# Mutating a nanobody against a Parabacteroides DUF721 protein

A surface that mixes charged and greasy side chains poses a chemical problem: a binder has to cover the nonpolar patches without stranding the charges beside them. This site, on a DUF721 domain-containing protein from Parabacteroides, was such a surface, with arginines and aspartates among aliphatic and aromatic residues on its strands and loops.

Target sequence: MRRTNVQPIGEILRDFFEDNPEIYEKIMEVRIERTWPKILGPMAQQYTSLMYVRDRILYVYMKSAVLRTELLYCKDKLRDSINKELGSGYLFDLVIR

Starting nanobody: QVQLVESGGGLVRTGGSLRLSCAASGSLSSIIVAKWYRQAPGLQREWIATITSDGSANYASSVEGRFTGSRENEETVYLYLNNLEPEDTAVYYCEVLLRGSYDSYWGQGTQVTVSS

Folding the sequences together gives this model.
Amino acid sequence: MRRTNVQPIGEILRDFFEDNPEIYEKIMEVRIERTWPKILGPMAQQYTSLMYVRDRILYVYMKSAVLRTELLYCKDKLRDSINKELGSGYLFDLVIR
Amino acid sequence: QVQLVESGGGLVRTGGSLRLSCAASGSLSSIIVAKWYRQAPGLQREWIATITSDGSANYASSVEGRFTGSRENEETVYLYLNNLEPEDTAVYYCEVLLRGSYDSYWGQGTQVTVSS
Repeated sequence: MRRTNVQPIGEILRDFFEDNPEIYEKIMEVRIERTWPKILGPMAQQYTSLMYVRDRILYVYMKSAVLRTELLYCKDKLRDSINKELGSGYLFDLVIR
Repeated sequence: QVQLVESGGGLVRTGGSLRLSCAASGSLSSIIVAKWYRQAPGLQREWIATITSDGSANYASSVEGRFTGSRENEETVYLYLNNLEPEDTAVYYCEVLLRGSYDSYWGQGTQVTVSS
């Protein structure tokens, strides 16, 4: 009796994204943008002027100098929180400007 | 096989300078991003600098203005430590993300000791 030919969806998607790293990066960027307000609360969007991902680094530009200083102080914890929401260790670092 | 080696530490007087080096070699050696950390005995590891692929850098406030990160080439980054103080005494580590690898790599560390 032949077994059903089922491959894990995650394995197929990983192979595709390894061959298409720019697409994967953009997908992760969108997921991070959705996660950002969940972690920082309702003021995240109001005080964030720009965010993007390059080379597994999240670049974030803040309108508030006080918030920028606070986020820089805790950026490792912030990175870990985002990665936990993503379900992976995707982000290597944050650059807060 | 991949190796990551920090070097350039040593004993210096207050106000002195050192250049730390972080070099990757082996089957993967192209550094996309490098982070520098330090750890004094009995303290938590402290992030101090990130050097990105374009050569730009971001610094912890404790070292900004005194330390400068730079990229020598794809395989080597530097951290220039200037105006060193005894509080800068620590083991300095680099953590790098290499092209072709999902996991990062850590060096063994290099000791910096600043005497009065």

Every structure and effect described here was computed, and none was measured. Residues are numbered sequentially along each chain, not by an antibody scheme. Each round mutated the working design, meaning the best nanobody so far, and was compared with it.

## Round 1: L97W

The nanobody's L97, in CDR3, rested against the target's R56 and F92. Replacing it with tryptophan was predicted to loosen the hold on the target. The variant had no reliable pose, perhaps because the large indole ring did not fit there. The starting nanobody remained the working design.

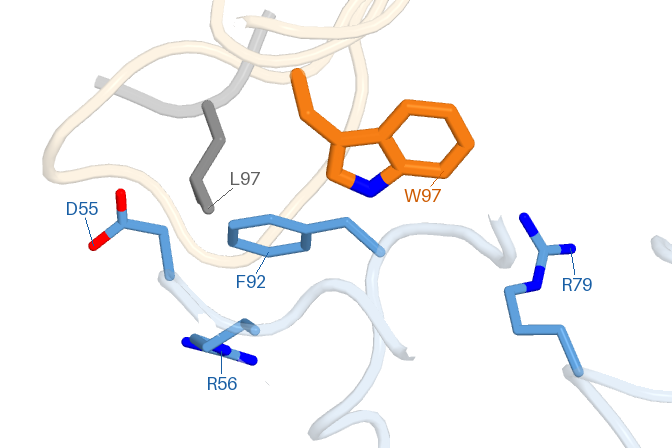
L97W near the target's R56 and F92, with the old side chain gray, the new one orange and target residues blue. These views use one predicted model apiece and draw its polar contacts as dashes; the text follows the consensus of the predictions, so the two can differ.

## Round 2: L97A

The same leucine, lying on the target's R56 and F92, was trimmed to alanine. This was likely an improvement, and it joined the working design.

A97 touched only F92, and the pose shifted. The nanobody's S53 and S101 gained backbone hydrogen bonds to the target's D55 and R56, respectively, and its Y102 reached the target's S88. The nanobody's K35 lost a hydrogen bond to the F92 backbone but moved away from the like-charged target R79, while framework W47 left the target's K75. A smaller side chain apparently let the loops settle more favorably.

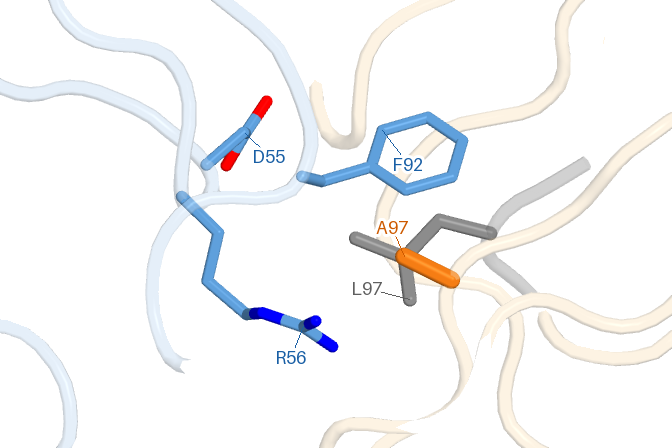
L97A beside the target's D55, R56 and F92.

## Round 3: T50Y, T52Y and R99W

In CDR2, T50 now had no consistent target contact, and T52 only grazed the target's D55. In CDR3, R99 brushed the target's P21. With all three made aromatic, predicted binding was far stronger, and the mutations were carried forward.

Y50 lay across the target's I57, D93 and V95 and hydrogen-bonded to D93. Y52 covered the target's R54 and D55 and hydrogen-bonded to its Y59, while W99 sat against P21. The pose shifted again: the nanobody's D54 formed a salt bridge and its S56 a hydrogen bond with the target's R54, and its S104 met the target's F92. The rings plausibly filled empty space, but this round could not apportion the credit.

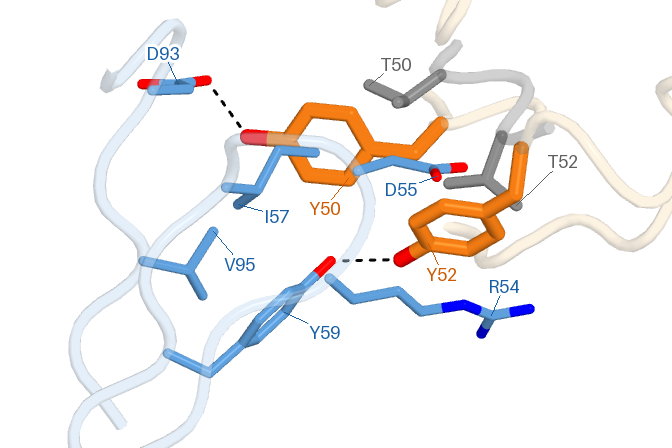
T50Y and T52Y with the target's R54, D55, I57, Y59, D93 and V95.

## Round 4: Y52R

Arginine replaced Y52, which lay on the target's R54 and D55 and bonded to its Y59. In the model, this seemed to diminish affinity sharply, and it was dropped. No dependable pose emerged. Arginine might have paired with D55, but it traded a ring for a flexible, positive side chain next to the positive R54.

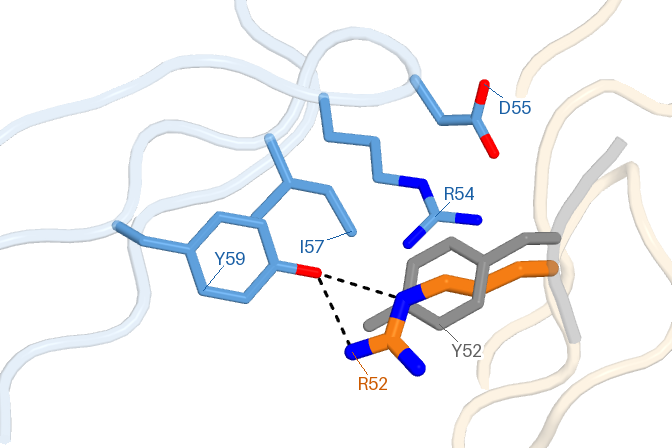
Y52R near the target's R54, D55, I57 and Y59.

## Round 5: Y50T, Y52T and N58S

Y50, on the target's I57, D93 and V95, and Y52, on its R54, D55 and Y59, returned to threonine. CDR2's N58, which skimmed the target's R97, became serine. This nanobody was predicted to bind far more weakly and was set aside. It had no convincing pose. Loss of the rings was a plausible cause, though N58S could have contributed.

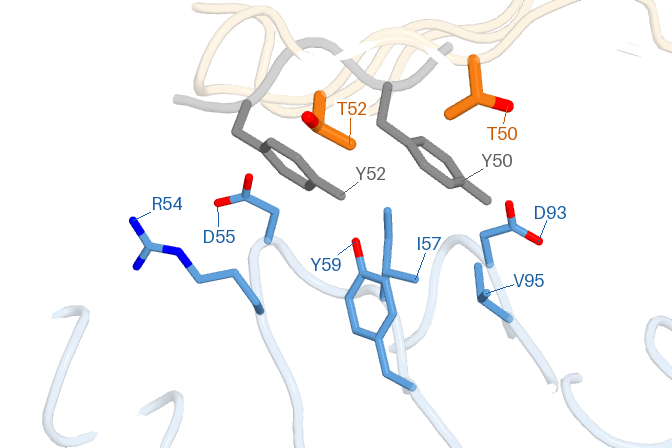
Y50T and Y52T with the target's R54, D55, I57, Y59, D93 and V95.

## Round 6: I32Y, N58E and Y102T

CDR1's I32 leaned on the target's D55, and N58 grazed the target's R97. CDR3's Y102 lay along the target's S88, G89 and Y90, with a hydrogen bond to its Y24 and a backbone bond to its R56. Mutating all three left the modelled grip much looser, so the working design stood. With no trustworthy pose and all three CDRs altered, the cause could not be located.

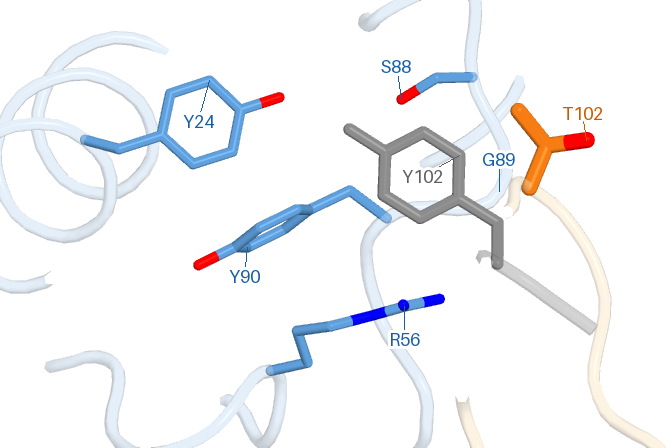
Y102T near the target's Y24, R56, S88, G89 and Y90.

## Round 7: Y52F

Phenylalanine kept the ring of Y52, which covered the target's R54 and D55, but removed the hydroxyl that bonded to the target's Y59. The change was likely a wash, and tyrosine stayed. F52 still covered R54 and D55 without the hydrogen bond, suggesting that the ring did most of the work. A flat aromatic face is a common partner for arginine.

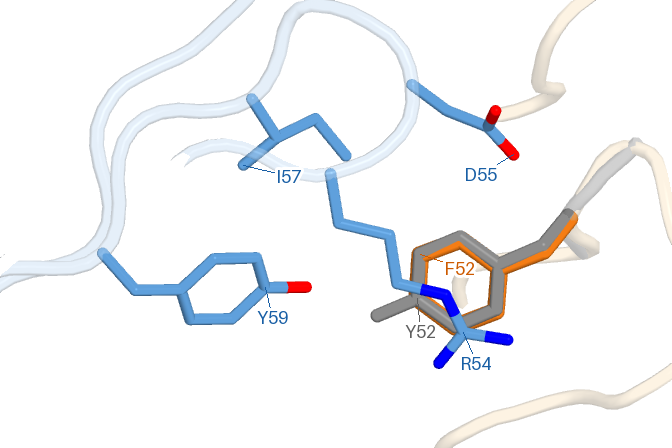
Y52F beside the target's R54, D55, I57 and Y59.

## Round 8: Y50N

Y50, which spanned the target's I57, D93 and V95 and hydrogen-bonded to D93, became asparagine. The computed binding of this variant was far weaker, and it was not kept. N50 made only glancing contact with the target's I57 and Y59. Although asparagine can donate hydrogen bonds, it was probably too short to reach D93 and too polar to cover the aliphatic patch.

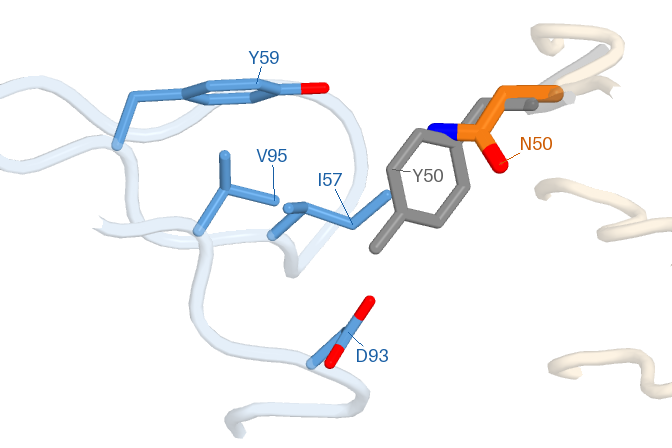
Y50N with the target's I57, Y59, D93 and V95.

## Round 9: Y52I

Isoleucine took the place of Y52, whose target partners were R54, D55 and Y59. Predicted affinity fell steeply, and tyrosine was retained. The model could not place the variant with confidence. Since phenylalanine had been tolerated, the position seemed to need a flat ring, for which a branched hydrophobic group was no substitute.

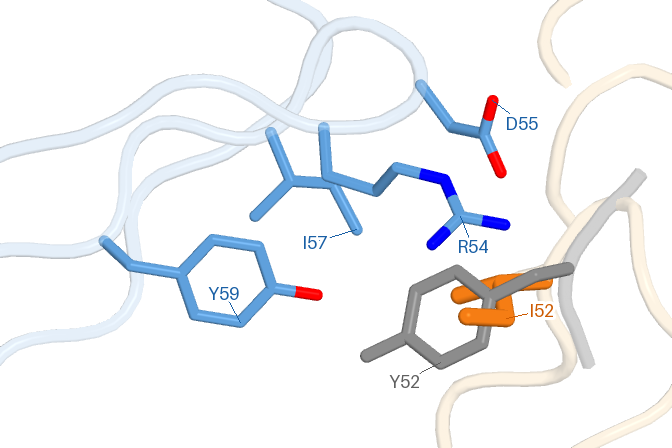
Y52I near the target's R54, D55, I57 and Y59.

## Round 10: Y50T, Y52N and S104H

Threonine replaced Y50 over the target's I57, D93 and V95, and asparagine replaced Y52 over its R54 and D55. CDR3's S104, against the target's F92, became histidine. This nanobody was expected to bind much more weakly and was discarded. Its pose was uncertain. The missing rings could have sufficed to explain that, so little was learned about histidine.

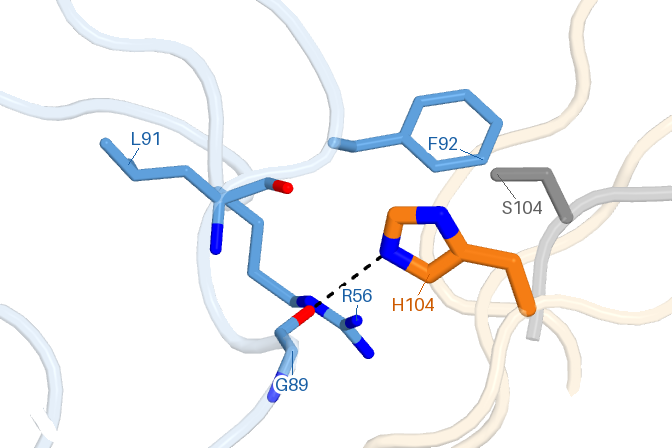
S104H near the target's R56, G89, L91 and F92.

## Round 11: S30R

S30, in CDR1, made no lasting contact with the target. Changing it to arginine tightened the predicted hold, and S30R entered the working design. R30 made no lasting contact either, so the contacts did not explain the gain.

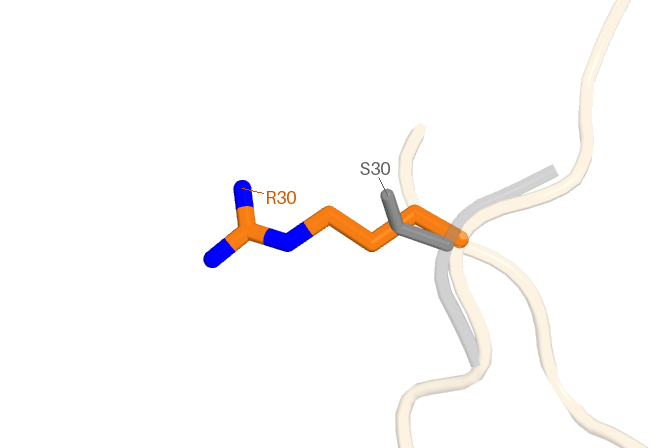
S30R, with no target residue close enough to be drawn.

## Round 12: I32L, N58R and Y102L

I32 touched the target's D55, N58 now brushed its Y59, and Y102 met its Y24, R56 and S88 to Y90. Together, these mutations were likely a major setback, and none was kept.

L32 touched the target's D55 and R56, while the nanobody's V33 lost the target's I57. R58 sat near the target's R54 and R97, where repulsion was plausible. L102 kept only the backbone bond to R56 and contact with G89. Any of these changes could have contributed.

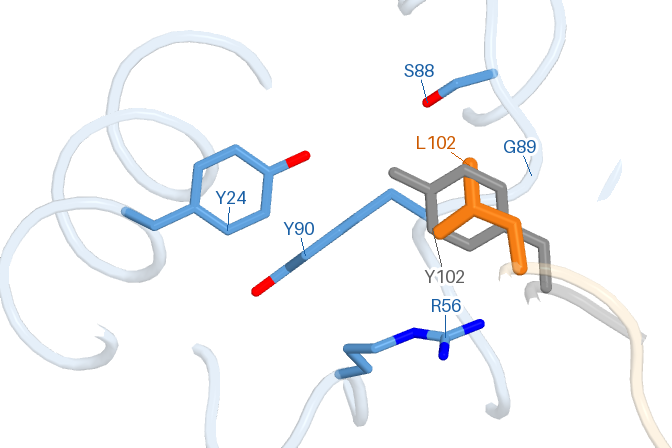
Y102L, one of this round's mutations, with the target's Y24, R56, S88, G89 and Y90.

## Round 13: Y102L

Here leucine alone replaced Y102, which bonded to the target's Y24 and R56 and lined its S88 to Y90 loop. Modelled binding was far weaker than that of the working design, which stayed unchanged. L102 again retained R56 and G89 but lost Y24, S88 and Y90. Leucine presumably lacked both the broad face to cover the loop and a polar tip for Y24. This mutation alone could have accounted for the previous round's loss.

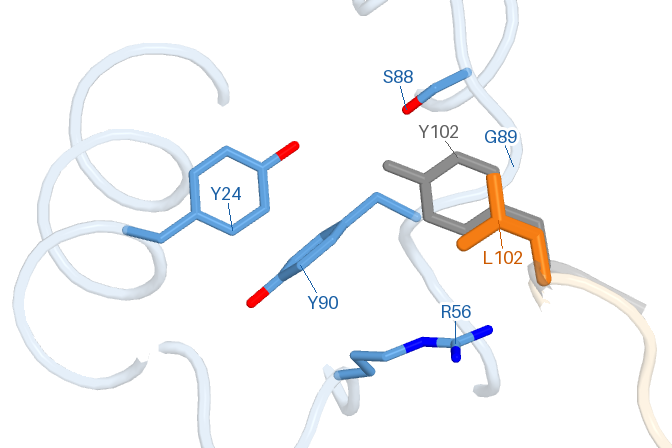
Y102L beside the target's Y24, R56, S88, G89 and Y90.

## Round 14: Y52R, S53N and V96S

Y52 lay on the target's R54 and D55, and its CDR2 neighbor S53 bonded to D55 through both backbone and side chain. CDR3's V96 grazed the target's F92. Mutating the three seemed to cut predicted affinity severely, and the variant was dropped. No reliable pose was found. Y52R had done the same by itself, so the other two mutations could not be judged.

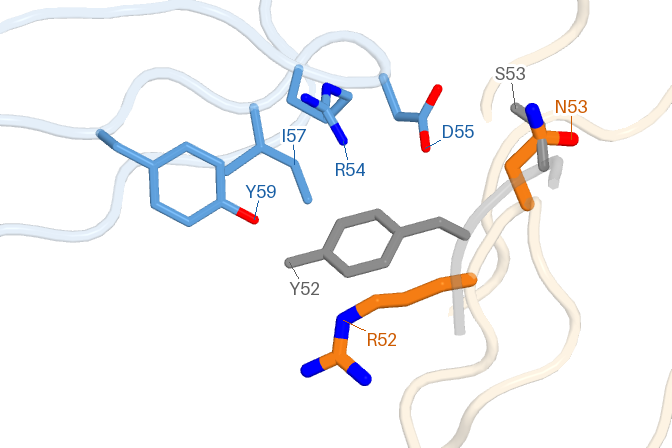
Y52R and S53N near the target's R54, D55, I57 and Y59.

## Round 15: Y102Q

Glutamine replaced Y102, the partner of the target's Y24, R56 and S88 to Y90. This nanobody was predicted to bind more weakly, so tyrosine remained.

Q102 lost Y24, R56 and Y90 but lay against S88 and G89 and hydrogen-bonded to the G89 backbone. The nanobody's L98 picked up a backbone bond to the target's R56. These substitute bonds may explain why glutamine cost less than leucine.

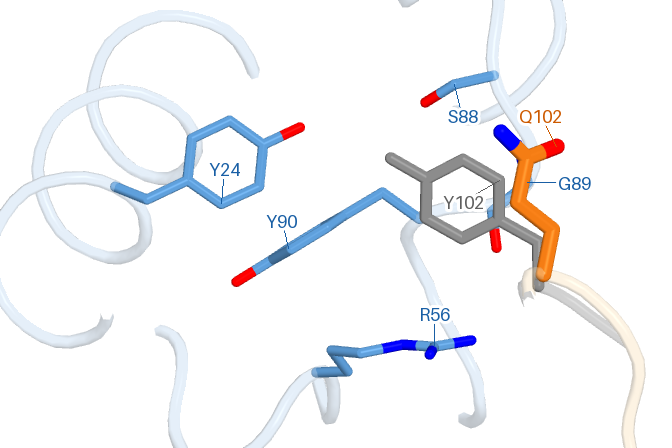
Y102Q with the target's Y24, R56, S88, G89 and Y90.

## Round 16: V33I, Y50T and Y52N

CDR1's V33 nestled against the target's D55, I57 and F92. Y50 met the target's I57, D93 and V95, and Y52 its R54, D55 and Y59. With all three replaced, the computed hold was far looser, and the working design stood. As in the other rounds that removed both rings, the pose was unresolved, leaving the effect of V33I unknown.

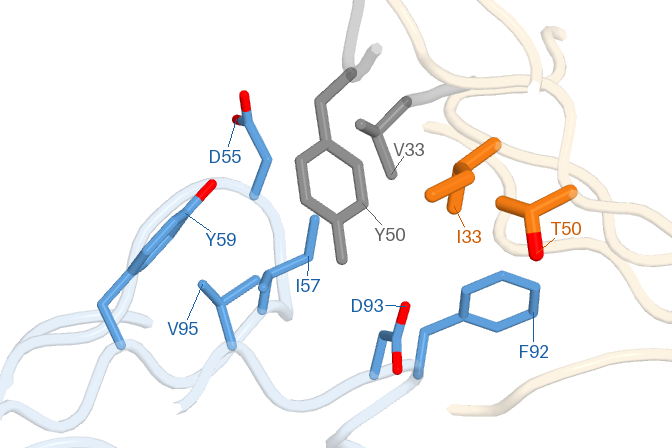
V33I and Y50T near the target's D55, I57, Y59, F92, D93 and V95.

## Round 17: Y52N

Asparagine alone replaced Y52 at the target's R54, D55 and Y59. This was likely a large setback, and it was not adopted. N52 still touched R54 but lost D55 and the bond to Y59. Because phenylalanine had managed without that bond, the missing ring was the likelier cause.

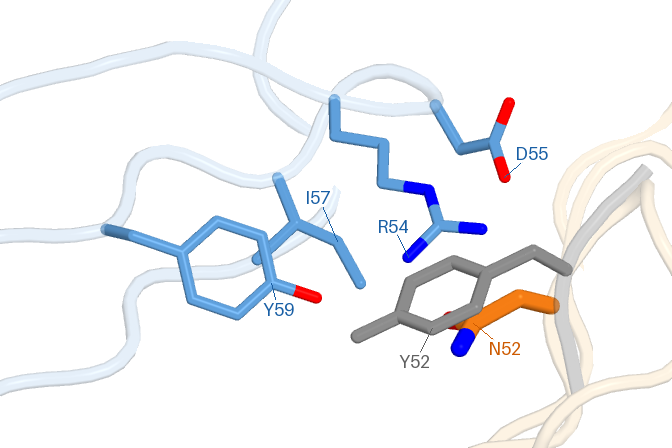
Y52N beside the target's R54, D55, I57 and Y59.

## The final design

The best design overall came from round 11 and carried S30R, T50Y, T52Y, L97A and R99W. It was predicted to bind far more strongly than the starting nanobody, with a confidently modelled interface.

Final nanobody: QVQLVESGGGLVRTGGSLRLSCAASGSLSRIIVAKWYRQAPGLQREWIAYIYSDGSANYASSVEGRFTGSRENEETVYLYLNNLEPEDTAVYYCEVALWGSYDSYWGQGTQVTVSS

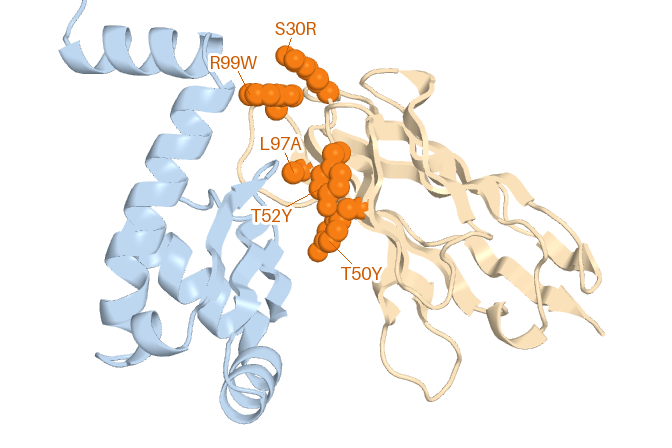
The whole final complex, with the target pale blue, the nanobody pale orange and side chains that differ from the start as orange spheres.

## What this target wants from a binder

The predictions favored aromatic side chains at three nanobody positions. At 50, tyrosine covered the target's I57 and V95 while bonding to its D93. At 52, either tyrosine or phenylalanine suited the target's R54 and D55. At 102, tyrosine lined the target's S88 to Y90 loop and reached its Y24. Position 97, against the target's F92, fared best with a small side chain.

Around these, the nanobody's V33, K35, E95 and S104 helped enclose F92. Its S53 bonded to the target's D55, and its D54 and K35 formed salt bridges with the target's R54 and D93, respectively. These contacts and that of the nanobody's W99 were never tested singly, and its R30 was favored for no visible reason.

The predictions argued against bulk at nanobody position 97, a short polar residue at 50, a nonaromatic residue at 52, and leucine or glutamine at 102. Adding positive charge near the target's R54 also looked risky, though that effect was never separated from other changes.